# A minibinder for a Rieske 2Fe-2S domain protein

The target is a Rieske 2Fe-2S domain-containing protein from Sulfolobaceae.

Target sequence: MPLRVRKSDIKVGEKKVFKDGEKEILVIYLGGNKFIAVNNKCPHLGCKLDKTGVIIREELICQCHFTHFSLSTGEPRKGATKKQLIIYKVNDKGDEIEVET

Starting binder: NPIFDKLTGDPESIIKAIDEMIDEVEKNYSDEEGVVLLREFIKEAGKVMARIIGNFQLKENLKAAKKLEHQELKDTLEGMAAFLQ

Structure prediction before any mutation:
């Protein structure tokens, strides 16, 4: 079953982790009904992005190795890894979003 | 190493010091000596950044730096400099 998250559970500018079985999904609310869902585990050495991640403009930056990930594509730009951040598809269901893991 | 003295609480000074350290290591150090120097430099740069940036994850940054090799250390420093811009 896909992960469902109430929009009211995440404030603008907030990132919050939700569990989907053994996966941790980091959900980010950028405001304006824009929700981004990514793997909470940084692809380099597995740092937990709910703890080490910083959102600046359109990027999620892991403080472990300062890789700057595009929030739109998951592409690494600066920093120590060339591995892509997994971004999950988000479907708007009204009061909830649905994350396709 | 005099480049360490350029790690002041000013982001522009930290950025310049990072750029100078990467260049110094590439030009003047063997890979083995460079790794030691880069790890020490990341530690000191991280401490300075932690004094000026709230919620900086210094412990996680330091733990991660111990696991990195030469190119990853340089790439991490470039990411730190970009973060300050």

Every structure and effect described here is predicted, and none rests on a binding measurement.

## The binder's loop and helix 5

The binder is altered by Phe56→Leu/Glu72→Asn. Its loop residue Phe56 rests on target Phe66, and Glu72, in helix 5, hydrogen-bonds to target His44. The predicted grip is greatly loosened, so the starting sequence remains the working design. The variant cannot be placed reliably on the target, and either substitution could be responsible.

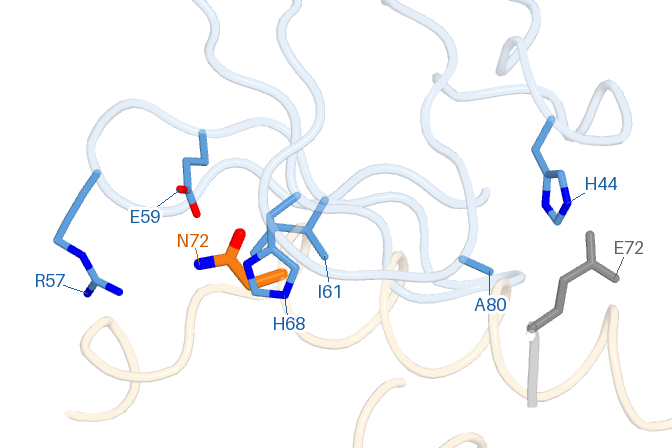
Glu72→Asn overlaid on the earlier pose near target His44, His68 and Ala80, with the old side chain gray, the new one orange and target residues blue. Throughout, dashed lines are the polar contacts of just the one model drawn; the text follows the consensus of the predictions, so the two can differ.

Asp75→Gln changes a helix 5 residue that only grazes target Gly79, Ala80 and Lys82. With the working design as baseline, it lowers predicted affinity and is dropped. Gln75 grazes the same residues, so its contacts do not explain the loss, though removing a negative charge near target Lys82 may matter.

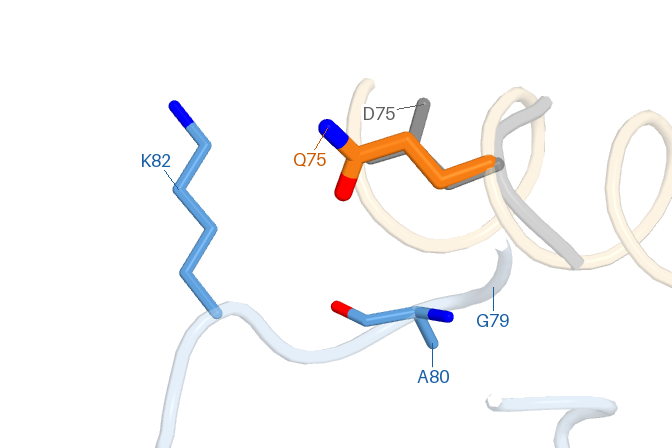
Asp75→Gln beside target Gly79, Ala80 and Lys82.

Glu72→Arg replaces the binder's hydrogen-bond partner for target His44. With it present, the hold is expected to loosen sharply, and the variant is set aside. No dependable pose emerges. Arginine reverses the charge and cannot accept a hydrogen bond as a carboxylate does, which probably makes it a poor match for the histidine.

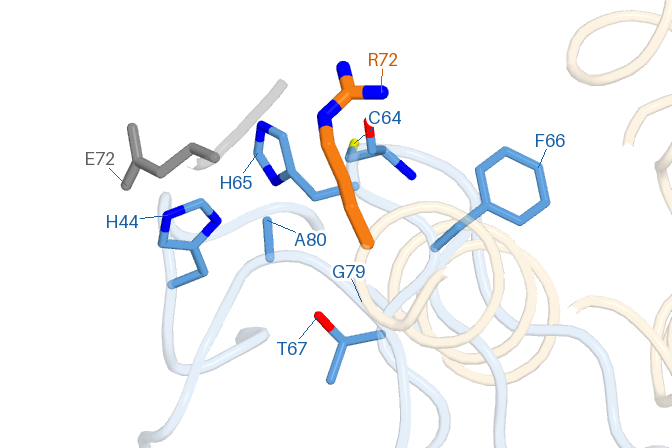
Glu72→Arg overlaid on the earlier pose near target His44, His65 and Ala80.

Phe56→Tyr adds a hydroxyl to the binder ring that lies against target Phe66. The modelled grip weakens, and phenylalanine stays. Tyr56 has no lasting target contact, while binder Leu58 moves onto target Phe66 and binder Asn55 hydrogen-bonds to target Gln63. The polar hydroxyl may suit this nonpolar spot poorly.

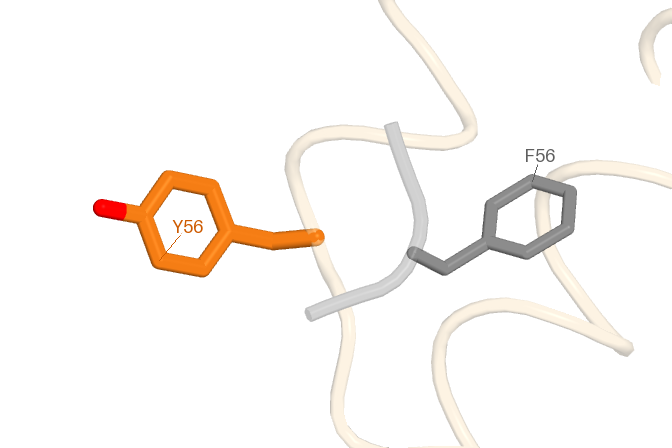
Phe56→Tyr, with the old binder overlaid on the new pose and no target residue near enough to draw.

Glu72→Tyr/Ala82→Arg changes the binder's partner for target His44 and a helix 5 alanine that touches target Lys78. Predicted affinity falls far below baseline, and neither is kept. The complex has no trustworthy arrangement. Losing the glutamate may be enough, although arginine beside a lysine could add repulsion.

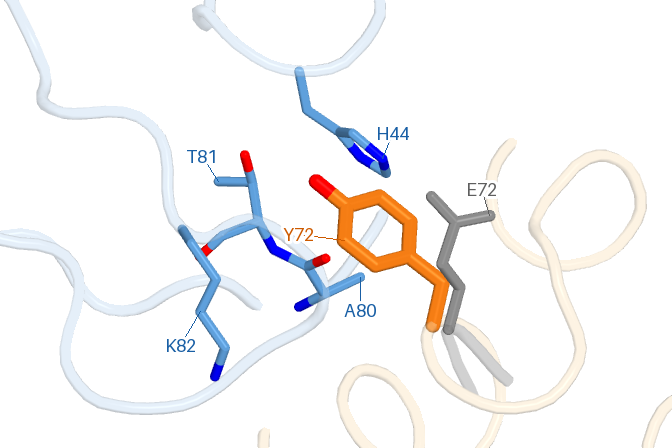
Glu72→Tyr overlaid on the earlier pose near target His44, Ala80 and Lys82.

## Around target Lys51 and Gln63

The next variant carries Gln57→Phe/Asp75→Tyr. Binder Gln57, in the loop, lies against target Lys51 and Gln63 and bonds to the latter through the backbone; Asp75 brushes target Gly79, Ala80 and Lys82. The predicted hold stays about the same, and the working design is unchanged. Phe57 now meets target Lys51 and Thr52, and Tyr75 rests on target Gly79. New aromatic packing may offset the lost polar interactions, but the separate effects are unknown.

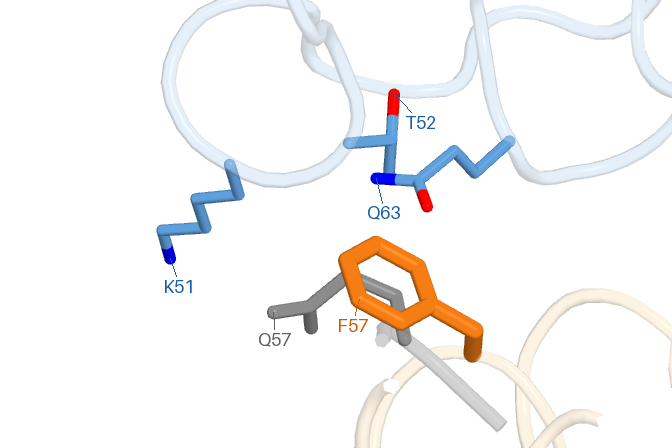
Gln57→Phe with target Lys51, Thr52 and Gln63.

The binder is altered by Glu60→Val, at a helix 4 residue that forms a salt bridge with target Lys51 and touches Thr52. Its computed grip is essentially as it was, and valine is not adopted. Val60 makes no steady target contact, while binder Leu58 gains one with target Phe66. The salt bridge seems dispensable, perhaps because water competes for both charges.

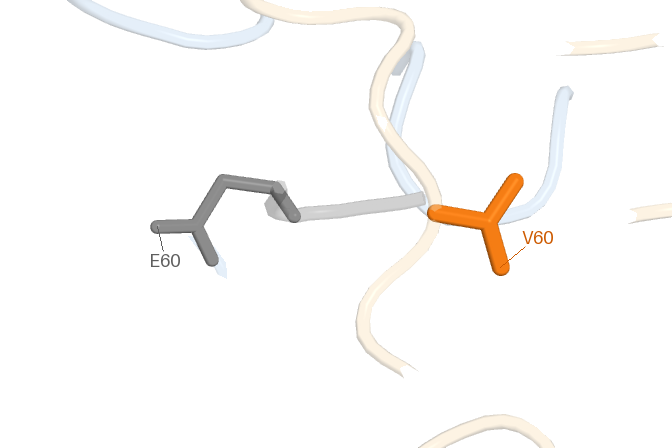
Glu60→Val, with the old binder overlaid on the new pose and no target residue within drawing range.

## Helix 5 and the target's histidines and hydrophobic patch

Gly79→Tyr/Phe83→Met changes the binder's helix 5, where Gly79 makes a backbone hydrogen bond to target His68 and Phe83 sits against target Val54, Ile56, Ile61 and Phe66. The pair lowers predicted affinity steeply and is discarded. No credible pose remains. Tyrosine may crowd a close backbone approach, and flexible methionine may fill the patch less well than a ring.

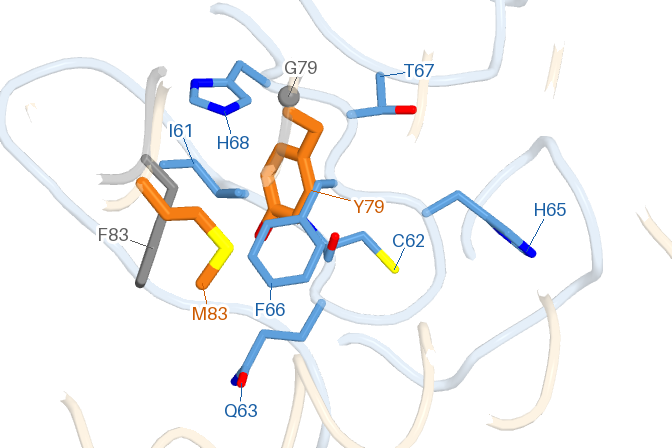
Gly79→Tyr/Phe83→Met overlaid on the earlier pose near target Ile61, Phe66 and His68.

Glu72→Leu puts a nonpolar side chain where the binder hydrogen-bonds to target His44. Provided it is present, the predicted hold loosens drastically, so glutamate stays. The binder again lacks a reliable placement. Since leucine and arginine each have this effect alone, the carboxylate's interaction with the histidine appears to anchor the interface.

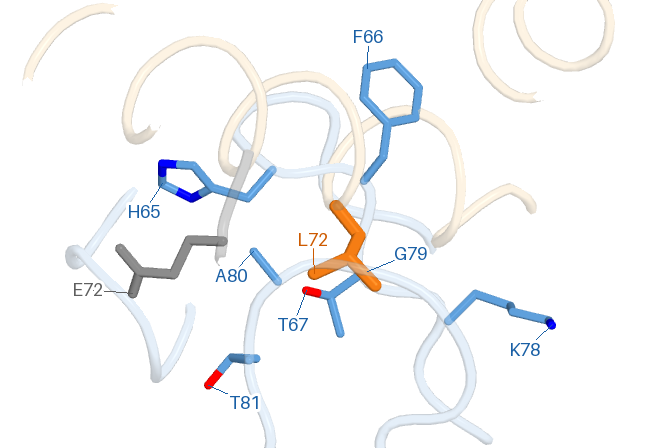
Glu72→Leu overlaid on the earlier pose near target His65, Gly79 and Ala80.

The binder next takes Lys67→Val/Gly79→Thr. Its Lys67, in helix 4, leans on target Leu45, and its Gly79 bonds to target His68. The modelled grip is much weaker, and both are dropped. The pose is too uncertain to read contacts from. Both new residues are β-branched and unfavorable in helices, and threonine adds bulk where there was none; either could contribute.

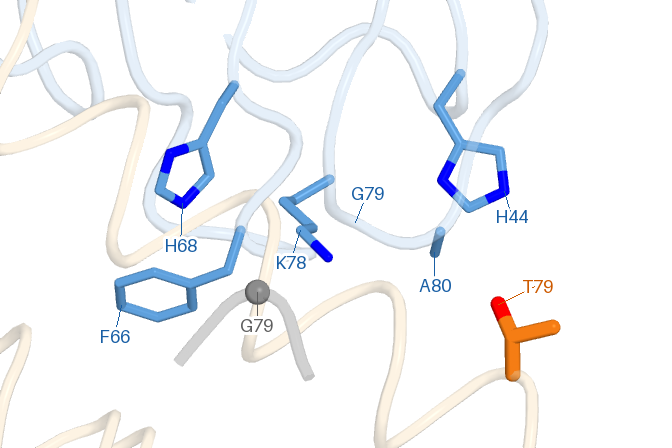
Gly79→Thr overlaid on the earlier pose near target Phe66, His68 and Lys78.

Phe83→Leu shrinks the binder side chain that covers target Val54, Ile56, Ile61 and Phe66. Against the working design, it lowers predicted affinity and is not kept. Leu83 retains target Ile56, Ile61 and Phe66 but misses Val54. Hydrophobicity alone seems insufficient, and the broader ring probably fills this patch better.

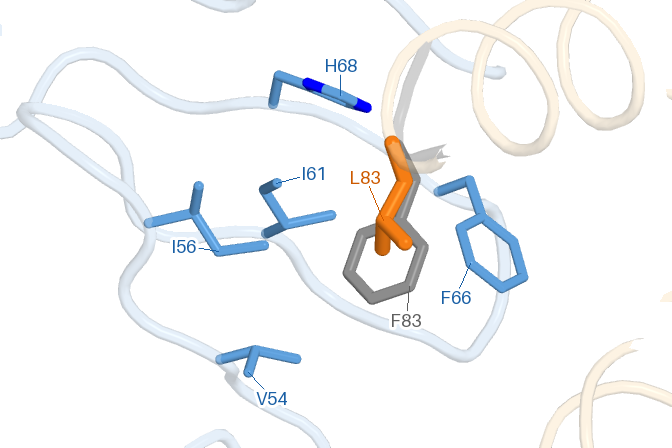
Phe83→Leu against target Val54, Ile56, Ile61, Phe66 and His68.

## The target loop from Gln63 to His65 and its neighbors

Met49→Asp/Leu68→Ala replaces the binder's helix 3 contact with target Phe66 and a loop contact with target His65. With both present, the hold is predicted to loosen greatly, and the working design stands. Neither new residue keeps a stable target contact, and the binder shifts. A charge beside an aromatic ring and a shortened side chain could each undo nonpolar packing.

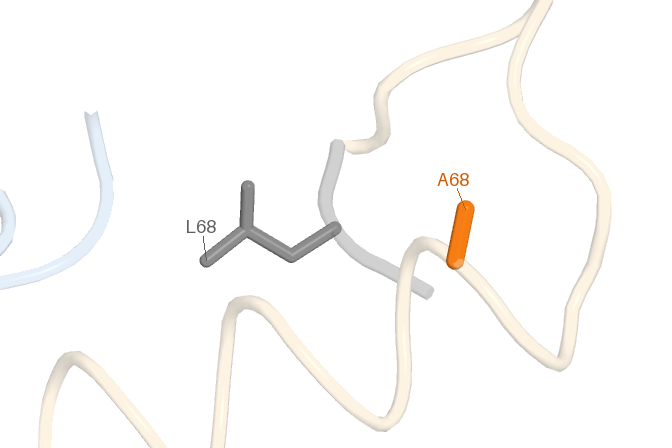
Leu68→Ala, with the old binder overlaid on the new pose and no target residue close enough to show.

The binder is altered by Ala64→Ser/Gly79→Leu. Its Ala64, in helix 4, touches target Cys64 and His65, and its Gly79 bonds to target His68. The predicted grip slackens severely, and the pair is set aside. No convincing pose is found. Crowding at binder position 79 is plausible, though this pair alone cannot establish it.

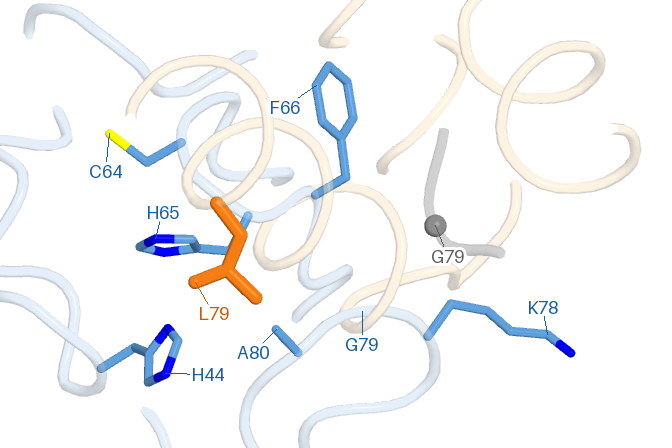
Gly79→Leu overlaid on the earlier pose near target His44, His65 and Phe66.

Ala64→Ser, on its own, adds a hydroxyl to the binder's contact with target Cys64 and His65. It raises predicted affinity above baseline, and this variant becomes the working design. Ser64 hydrogen-bonds to target His65, and binder Leu58 and Asn61 pick up packing nearby. Serine probably supplies a polar partner while staying small enough to fit. The result also points to Leu79 as the cause of the preceding loss.

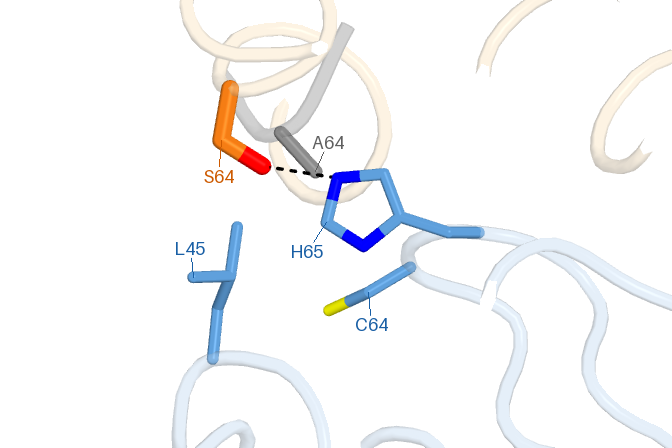
Ala64→Ser beside target Leu45, Cys64 and His65.

Asn55→Val/Phe83→Tyr is made on the Ser64 design, where binder loop residue Asn55 skims target Gln63 and Phe83 contacts target Ile56, Ile61 and Phe66. With these substitutions, the expected hold loosens a great deal, and neither is carried forward. Val55 still only skims target Gln63. Tyr83 reaches target Val54 and hydrogen-bonds to Gln63, but binder Leu58 and Leu62 leave target Phe66. The new bond may not repay placing a hydroxyl in a hydrophobic patch, although Val55 could also be responsible.

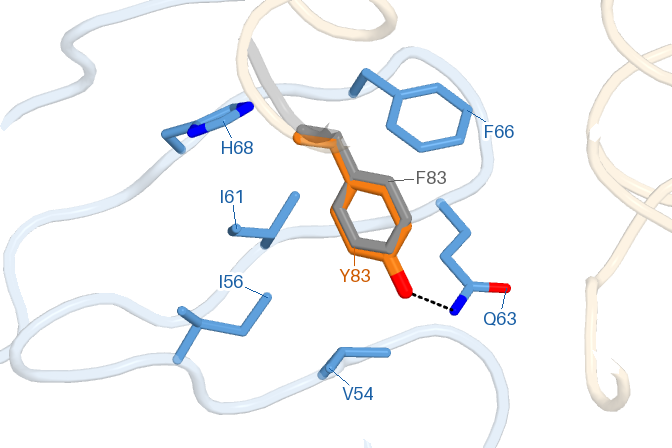
Phe83→Tyr among target Val54, Ile56, Ile61, Gln63 and Phe66.

The binder is altered by Tyr29→Leu/Asn61→Leu. Its loop residue Tyr29 has no persistent target contact, and Asn61, in helix 4, lies against target Thr52, Gln63 and Cys64. The predicted grip tightens, and both substitutions join the working design. Leu29 stays off the interface, while Leu61 settles on target Phe66. Binder Phe56 returns to that ring as Met49, Leu58 and Leu62 leave it, and binder Gln57 regains its backbone bond to target Gln63. Nonpolar packing by Leu61 is a plausible reason, but neither substitution is tested alone.

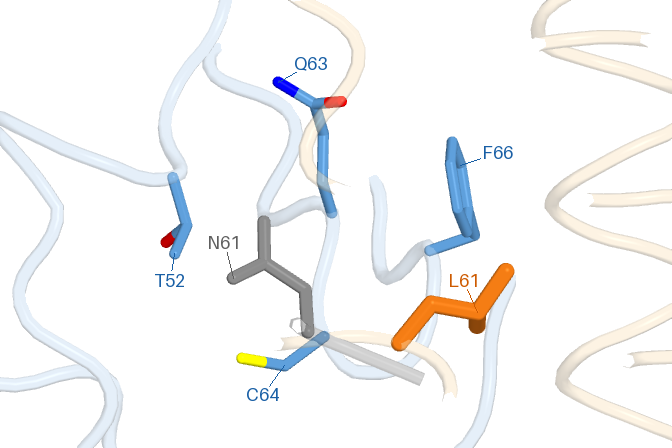
Asn61→Leu with target Thr52, Gln63, Cys64 and Phe66.

## What the target wants from a binder

The best design carries Tyr29→Leu/Asn61→Leu/Ala64→Ser. It has a confidently modelled interface and is predicted to bind far better than the starting binder.

Final binder: NPIFDKLTGDPESIIKAIDEMIDEVEKNLSDEEGVVLLREFIKEAGKVMARIIGNFQLKELLKSAKKLEHQELKDTLEGMAAFLQ

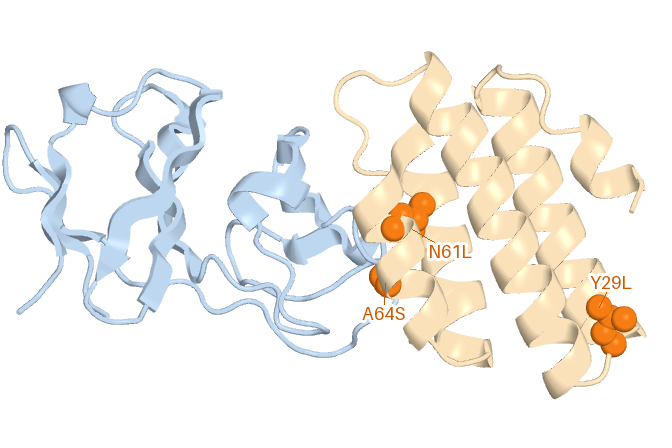
The final complex, with the target pale blue, the binder pale orange and the side chains that differ from the start as orange spheres.

The predictions favor nonpolar cover for target Phe66, supplied by binder Phe56, Leu61, Met80 and Phe83, with Phe83 also spanning target Val54, Ile56 and Ile61. Phenylalanine is preferred to tyrosine at binder position 56 and to leucine at 83.

They also favor specific partners for the target's histidines: binder Glu72 for His44, the backbone of binder Gly79 for His68, and the small, polar binder Ser64 for His65. In the final model, Ser64 bonds to the backbone of target Cys64 as well, and binder Leu68 and Thr76 flank target His65.

The binder's Glu60 salt bridge appears optional, and its Gln57 may be replaceable, while Asp75 fares better than glutamine despite its light contact. The changes to avoid most, on these predictions, are replacing binder Glu72 and adding a side chain at binder Gly79, although the glycine is only ever changed alongside another residue.